# Exploring a nanobody interface with a histone deacetylase

The target is a histone deacetylase from Bacillaceae: MSGSNLVWYASYGSNLDRNRFLCYIEGGTPTGSSKKEVGCRDKTHPLMEKEIIIPHTLYFAKNADRWNNGGVAFIGHGINNEENTLGRMYLITDEQFKDLVCQENNQISIHMDLEEVIKEQSSTFRKSWYGHIVYLGEQDQHPIFTFTSYWDLREVCYQIPSDEYLSTIIRGIKSTYKISDEDLLTYIMSKEGIKGKLSKEHIANLL

The starting binder is a nanobody, numbered sequentially along its chain: QVQLVESGGGLVQPGRSLRLSCAASGYIFIIYYMAWYRQAPGKQRELVASITINGKINYADSVKGRFTISRDNGKNTVYLQMNSLKPEDTAVYYCNVFKFAYWGQGTQVTVSS

Predicted structure:
């Protein structure tokens, strides 16, 4: 596709782990997941990777079969400047971003107008777990996008994520940030789906 | 990567004032949250004040009414105006951005007669 534009894809969940994310590019079965990912049409690895702090509430909800029926990560639709969700972003083509979203939605193709998302700040293209695209701003003259649920955080029951899912996020954060175990523990323990449901000792054993 | 440079610490007498500043550089994405923490000898690091990009502020009870946090979003700089300083304010003061990540090296504040 001639003239493909570059975009930043921001992850706040399992795709914080680079090796897992690369399964969405290349195809394959990530460690700790029971699902084989199809991969992108273009298998070129990201051109750049950076940390990103996302000012949206991170929470865990739903029951994902591939993650032992545990909750998985979502962000709220609204900006909350007191939320400092730890993310990792990858510089990829807009085609690769669309293929990634297709994989998250179990679809071969989707209609997605990224210029509309920039204009409106967000857009729901499908009433699904990952059918809502959010524009987070710009870095190095490339737009930053992520995806989340079509519902907002007040519209869903929170669910405990599996040890495998949490371990994947923890690995991703440790490889992305210089963060102490104490700060990372506090971060994880503060999230809805975990707060008041898993012990400090339980999370500490995953670090 | 993000670098945080604190300045403005020093030795002062009780009742006097100091103004701390911290400039963030190297990361040009939006800095939604900035804070000052302090750590006295033998104690855990504690939040002193925090401020969001839209101006929402929190203070520790021990400094409320004496300290004022502010920020200059154009310069990615956070300030702490410390008035009516007491010996118990003696600590290393740390700049923090993003709550869970990125700490400055710290600046010493010593309040003694």
């Amino acid at each position: 596709m001639s003239g493909s534009n570059l975009v930043w894809y921001a992850s706040y969940g399992s795709n914080l782990d680079r090796n897992r994310f690369l399964c969405y590019i290349e195809g394959g079965t990530p460690t700790g997941s029971s699902k084989k990912e199809v991969g992108c049409r273009d298998k070129t690895h990201p051109l750049m990777e950076k940390e990103i702090i996302i000012p949206h509430t991170l929470y865990f909800a739903k029951n994902a079969d591939r993650w032992n029926n545990g909750g998985v990560a979502f962000i709220g639709h609204g900006i909350n400047n007191e939320e400092n969700t730890l993310g990792r972003m990858y510089l990829i083509t807009d085609e690769q971003f669309k293929d990634l979203v297709c994989q998250e939605n179990n679809q071969i193709s989707i209609h997605m107008d990224l210029e509309e998302v920039i204009k409106e700040q967000s857009s729901t293209f499908r009433k699904s777990w990952y059918g809502h695209i959010v524009y987070l701003g710009e870095q190095d003259q490339h737009p930053i996008f992520t995806f989340t649920s079509y519902w907002d955080l007040r519209e869903v029951c929170y669910q405990i994520p599996s040890d495998e899912y949490l371990s994947t996020i923890i690995r991703g954060i440790k490889s992305t940030y210089k963060i102490s175990d104490e700060d990372l523990l506090t971060y994880i323990m503060s999230k809805e789906g975990i707060k008041g449901k898993l012990s400090k000792e339980h999370i500490a054993n995953l670090l | 990567q993000v670098q945080l440079v604190e300045s403005g610490g020093g030795l002062v007498q009780p009742g006097r004032s100091l103004r701390l500043s911290c400039a963030a550089s190297g990361y040009i994405f939006i800095i939604y949250y900035m804070a000052w923490y302090r750590q006295a000898p033998g104690k855990q690091r504690e939040l002193v004040a925090s401020i969001t990009i839209n101006g929402k502020i929190n203070y520790a009870d021990s400094v409320k009414g004496r300290f004022t946090i502010s920020r200059d979003n154009g310069k990615n700089t956070v300030y702490l105006q410390m008035n009516s300083l007491k010996p118990e304010d003696t600590a290393v003061y740390y700049c923090n951005v993003f709550k869970f990540a990125y700490w400055g090296q710290g600046t010493q504040v010593t309040v003694s007669s």

All structures and outcomes here are computed predictions, with no experimental confirmation.

## F98L

Does F98L make the binder less effective in the prediction? Yes, far less. The binder's Phe98, in CDR3, packs against the target's Ile53, but with leucine no reliable complex emerges. Leucine is also hydrophobic, so the ring's shape may be what matters.

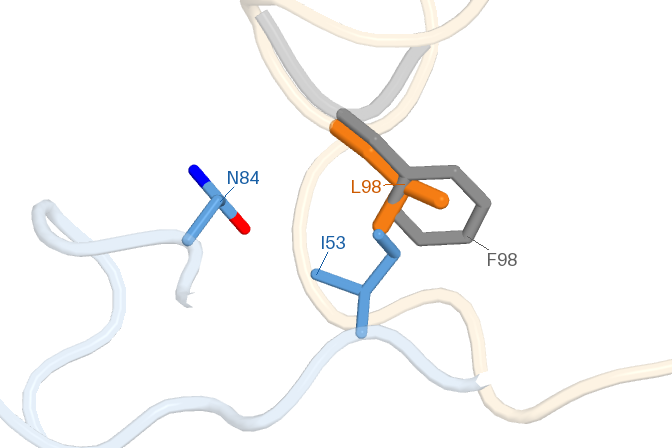
F98L near target Ile53 and Asn84, with the old side chain gray, the new one orange and target residues blue. These views use one predicted model apiece and draw its polar contacts as dashes; the text goes by what most predictions agree on, which may be fewer bonds.

## F29Q

Does F29Q strengthen or weaken the modelled complex? It strengthens it. In CDR1, Phe29 lies against the target's Ile52 and Ile144. Gln29 packs against target Ile52 and Ile53 and hydrogen-bonds to the latter's backbone, which phenylalanine's side chain cannot do. Binder Tyr27 also gains contact with target Glu51, and binder Asn58 a hydrogen bond to target Glu82. The mutation is carried forward.

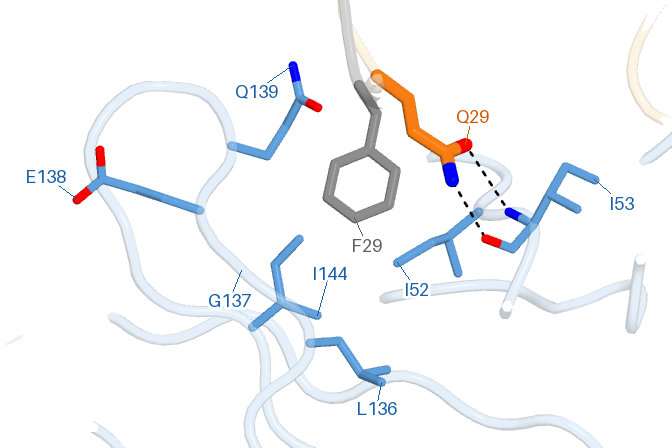
F29Q near target Ile52, Ile53 and Ile144.

## A101W

With A101W, would the binder be expected to hold on more firmly than the best design so far? No, far less firmly. Ala101 in CDR3 rests against the target's Tyr177, while the tryptophan variant has no dependable placement. There may be too little room for so large a side chain.

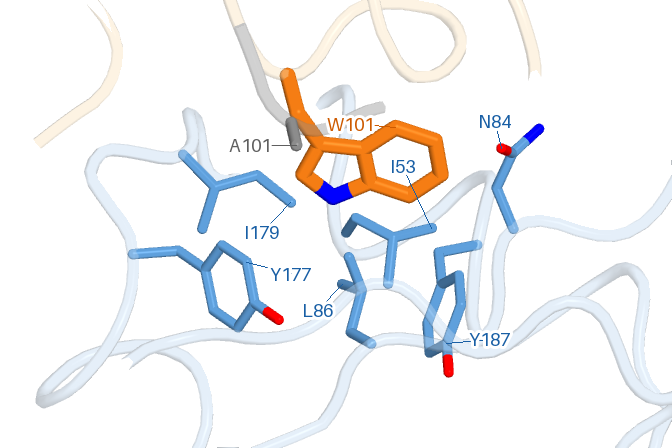
A101W near target Leu86, Tyr177 and Ile179.

## Y33N

Is the binder predicted to be less effective with Y33N? Yes, much less. Tyr33 in CDR1 packs against Asn84 in a target loop, and asparagine leaves the binder's position uncertain. The shorter side chain probably cannot replace the ring's broad surface.

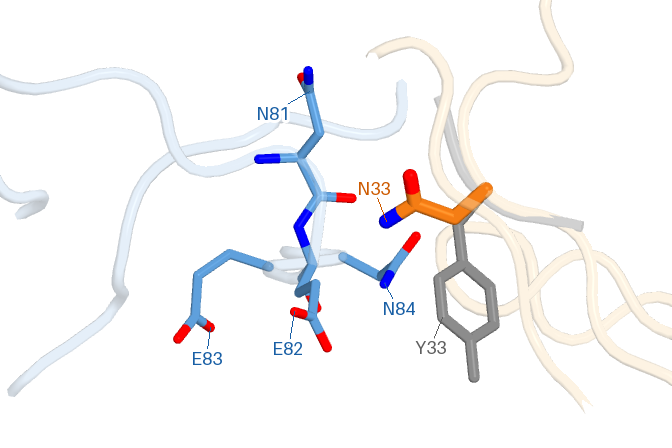
Y33N laid onto the earlier design's pose, near target Glu82 and Asn84.

## F100M

Does F100M tighten or loosen the predicted complex? It loosens it greatly. Phe100 in CDR3 sits against Thr186 and Tyr187 on a target helix, and methionine yields no trustworthy arrangement. A flexible chain seems a poor substitute for a rigid ring here.

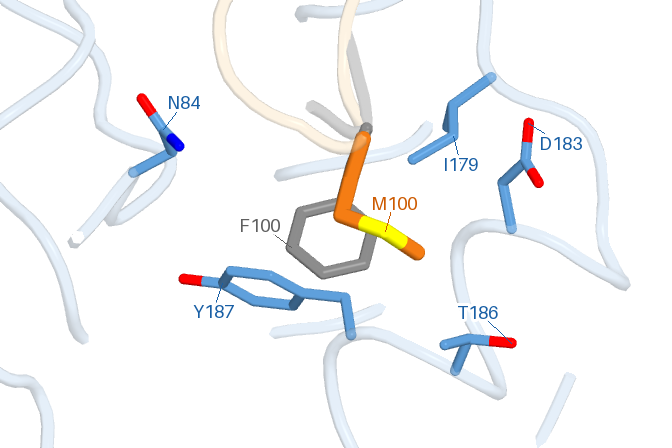
F100M near target Thr186 and Tyr187.

## F100Y

Would F100Y give a firmer hold in the model? Yes, a firmer one. Tyr100 keeps the packing against target Thr186 and Tyr187, adds Asn84 and hydrogen-bonds to Ser190. Its hydroxyl plausibly supplies a polar contact while the ring keeps its fit. Although binder Gln29 loses touch with target Ile52, F29Q/F100Y becomes the best design so far.

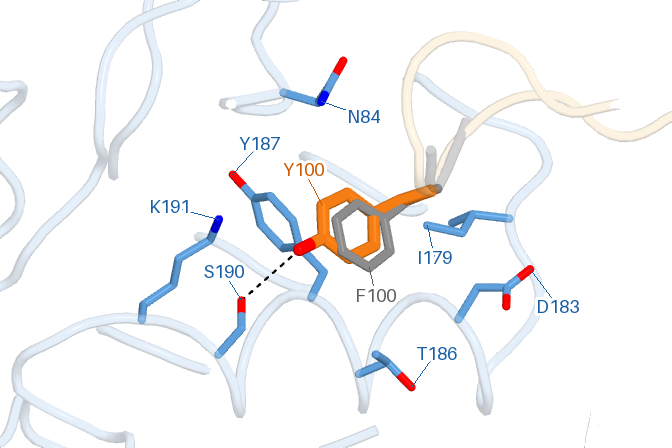
F100Y near target Asn84, Thr186, Tyr187 and Ser190.

## Q29N

Does Q29N reduce the binder's predicted effectiveness? Yes, it does. Gln29 packs against the target's Ile53 and bonds to its backbone, whereas Asn29 only grazes target Met89, Glu138 and Gln139. Binder Ala101 also loses contact with target Tyr177. One carbon shorter, asparagine apparently cannot deliver the same amide group to the backbone.

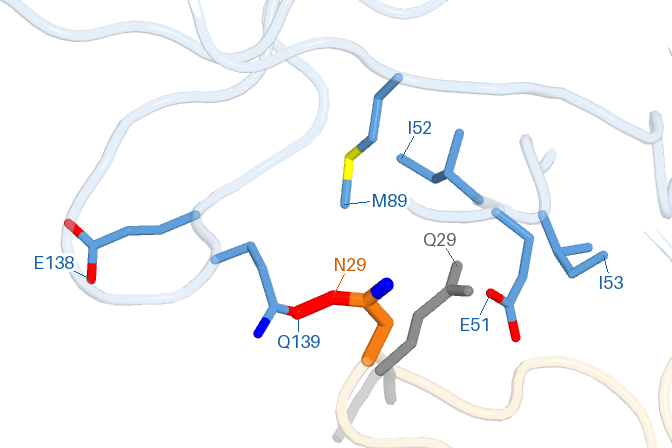
Q29N near target Ile53, Met89, Glu138 and Gln139.

## F98N

Is the modelled complex stronger or weaker with F98N? It is weaker. Asn98 keeps phenylalanine's contact with target Ile53 and adds Asn84, but binder Tyr33 and Tyr100 both lose their packing against Asn84. Gains at target Ile52, Asn81 and Glu82 do not compensate. Since this polar residue fares less badly than leucine did, hydrophobicity alone cannot explain the preference for phenylalanine.

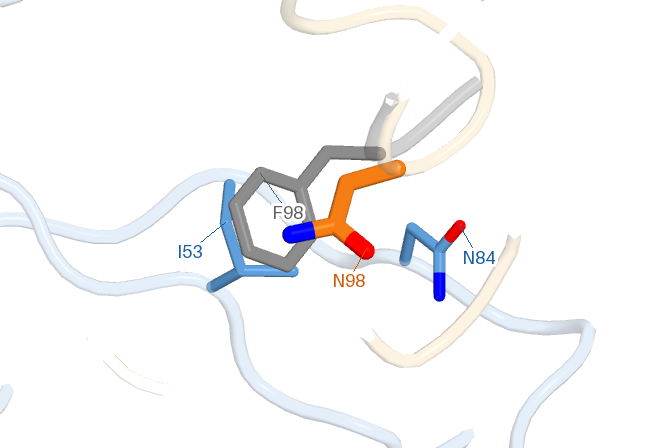
F98N near target Ile53 and Asn84.

## I53S

Would the binder be expected to grip more firmly with I53S? No, far less firmly. The binder's own Ile53, in CDR2, only brushes the target's Asn81, yet serine leaves no reliable complex. So faint a contact does not explain the loss, though isoleucine might help shape its loop.

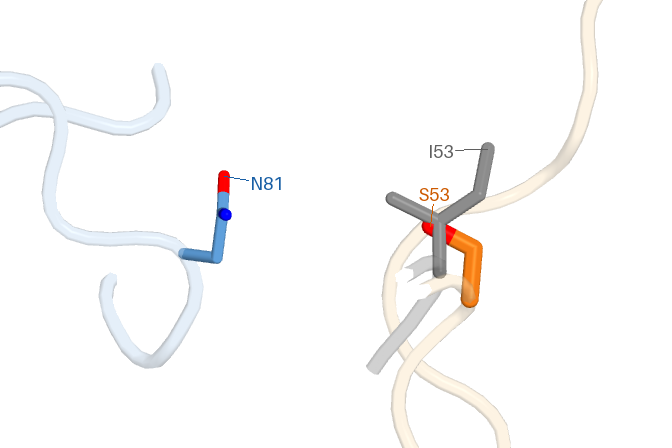
Binder mutation I53S near target Asn81.

## Y100V

Does Y100V leave the binder less effective in the model? Yes, by a wide margin. Of tyrosine's partners on the target, Asn84, Thr186, Tyr187 and Ser190, valine retains only Tyr187. Binder Tyr33 and Ala101 also lose contacts, while Phe98 gains one with target Asn84 and Lys99 bonds to the backbone of target Glu82. As with methionine, the result suggests that this site needs an aromatic ring.

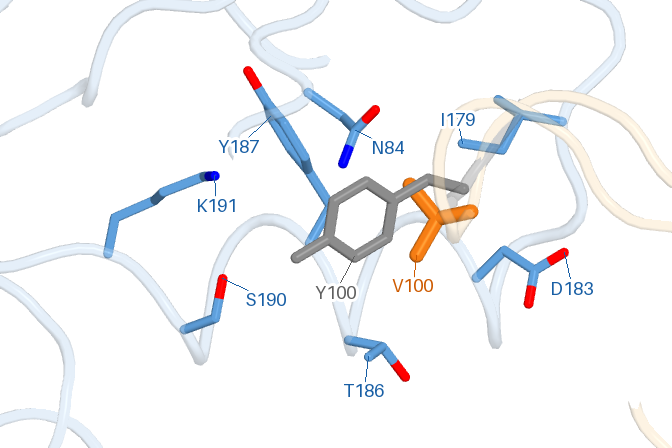
Y100V near target Asn84, Thr186, Tyr187 and Ser190.

## Y32N

Does Y32N strengthen or weaken predicted binding? It weakens it. Tyr32 in CDR1 packs against the target's Pro55 and Asn81, and asparagine keeps only Asn81. Binder Ile53 now packs against Asn81 too, but binder Asn58 loses its hydrogen bond to target Glu82. Aromatic rings often stack well on proline, so losing that contact is a likely cost.

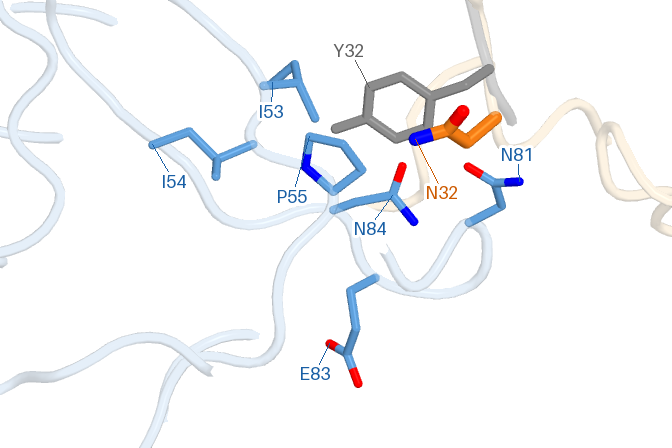
Y32N near target Pro55 and Asn81.

## Y32F

With Y32F, would the modelled hold be firmer? Yes, it would. Phe32 preserves the contacts with target Pro55 and Asn81 and adds target Ile53. Binder Gln29 regains target Ile52, and binder Tyr33 picks up target Glu82. Without its hydroxyl, the ring may settle better against this largely nonpolar patch. The mutation joins F29Q/F100Y in the best design so far.

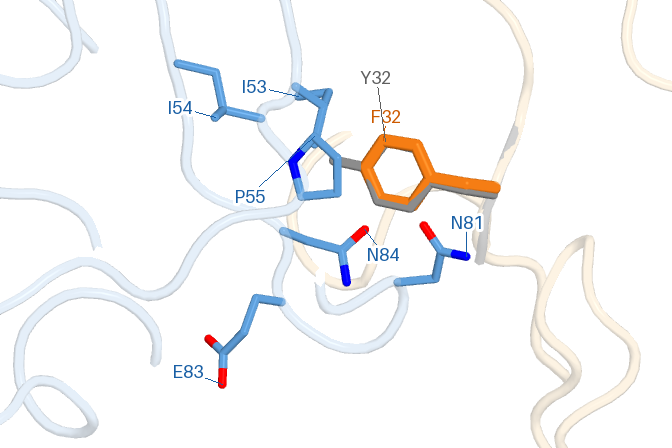
Y32F near target Ile53, Pro55 and Asn81.

## K99H

Is the binder expected to be less effective with K99H? Yes, far less. Lys99 in CDR3 packs against the target's Asn84, and the histidine variant cannot be placed with confidence. Lysine's long, flexible chain and positive charge may suit this glutamate-bearing loop better than a mostly neutral ring.

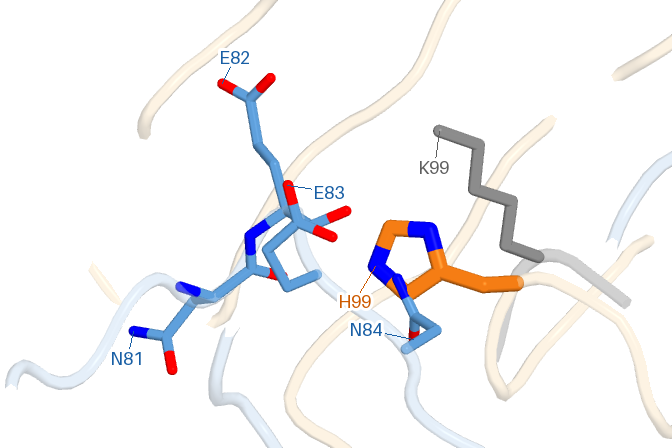
K99H laid onto the earlier design's pose, near target Glu82, Glu83 and Asn84.

## F98L in the F29Q/Y32F/F100Y design

Does F98L strengthen or weaken the predicted complex in this setting? It weakens it severely. Phe98 still packs against target Ile53, and leucine again gives no dependable arrangement. The gains elsewhere evidently do not make this ring dispensable.

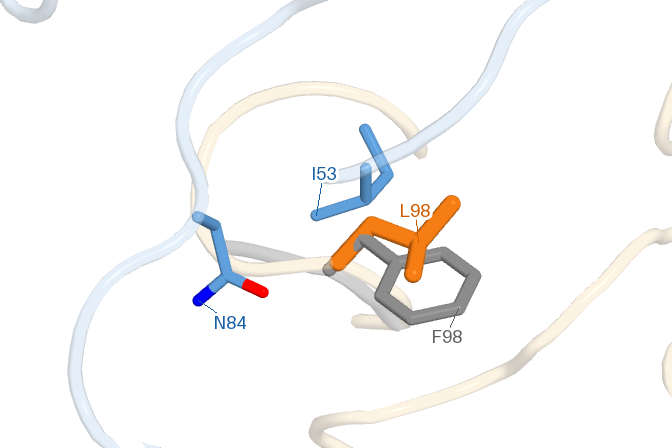
F98L near target Ile53 and Asn84.

## F98P

Would F98P be predicted to give a firmer grip? No, a far looser one. Proline removes the aromatic ring that meets target Ile53, and no reliable complex remains. Its constraint on the backbone may also distort CDR3.

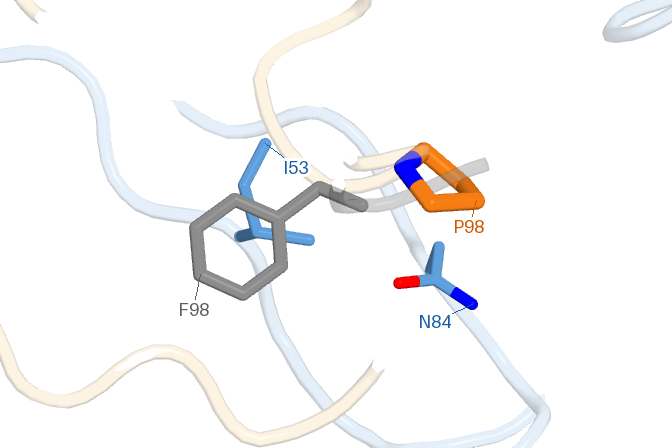
F98P laid onto the earlier design's pose, near target Ile53 and Asn84.

## What this target wants from a binder

The best design overall is F29Q/Y32F/F100Y, predicted to bind far better than the start, with a confidently modelled interface: QVQLVESGGGLVQPGRSLRLSCAASGYIQIIFYMAWYRQAPGKQRELVASITINGKINYADSVKGRFTISRDNGKNTVYLQMNSLKPEDTAVYYCNVFKYAYWGQGTQVTVSS

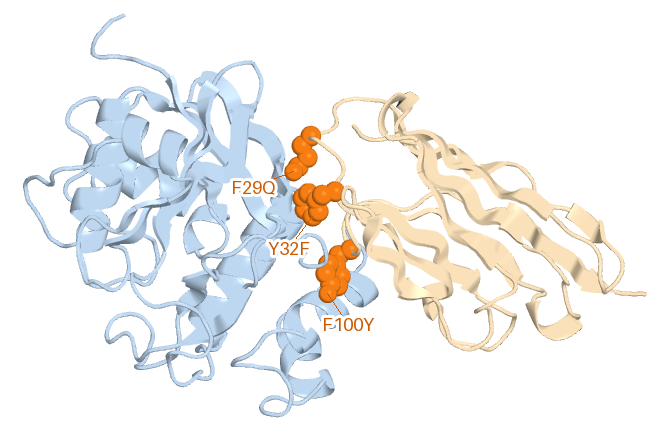
The final complex, with the target pale blue, the binder pale orange and side chains that differ from the start as orange spheres.

Around the target's Ile52, Ile53 and Pro55, the predictions favor glutamine at binder position 29, long enough to bond to the backbone, and phenylalanine at 32 and 98. Against the target helix bearing Thr186 and Tyr187, they favor an aromatic ring at binder position 100, preferably tyrosine, although its bond to Ser190 is not evident in the final model. Next door, alanine at 101 suits target Tyr177.

Along the target loop from Asn81 to Asn84, the predictions favor keeping binder Tyr33, Ile53 and Lys99. The final model also pairs binder Lys56 and Asn58 with target Glu82, and framework Arg45 and Trp103 with target Asp183, though no variant tests these polar contacts.

The predictions disfavor replacing the rings at binder positions 32, 33, 98 and 100 with nonaromatic side chains, shortening Gln29 or Ile53, and introducing histidine at 99 or tryptophan at 101.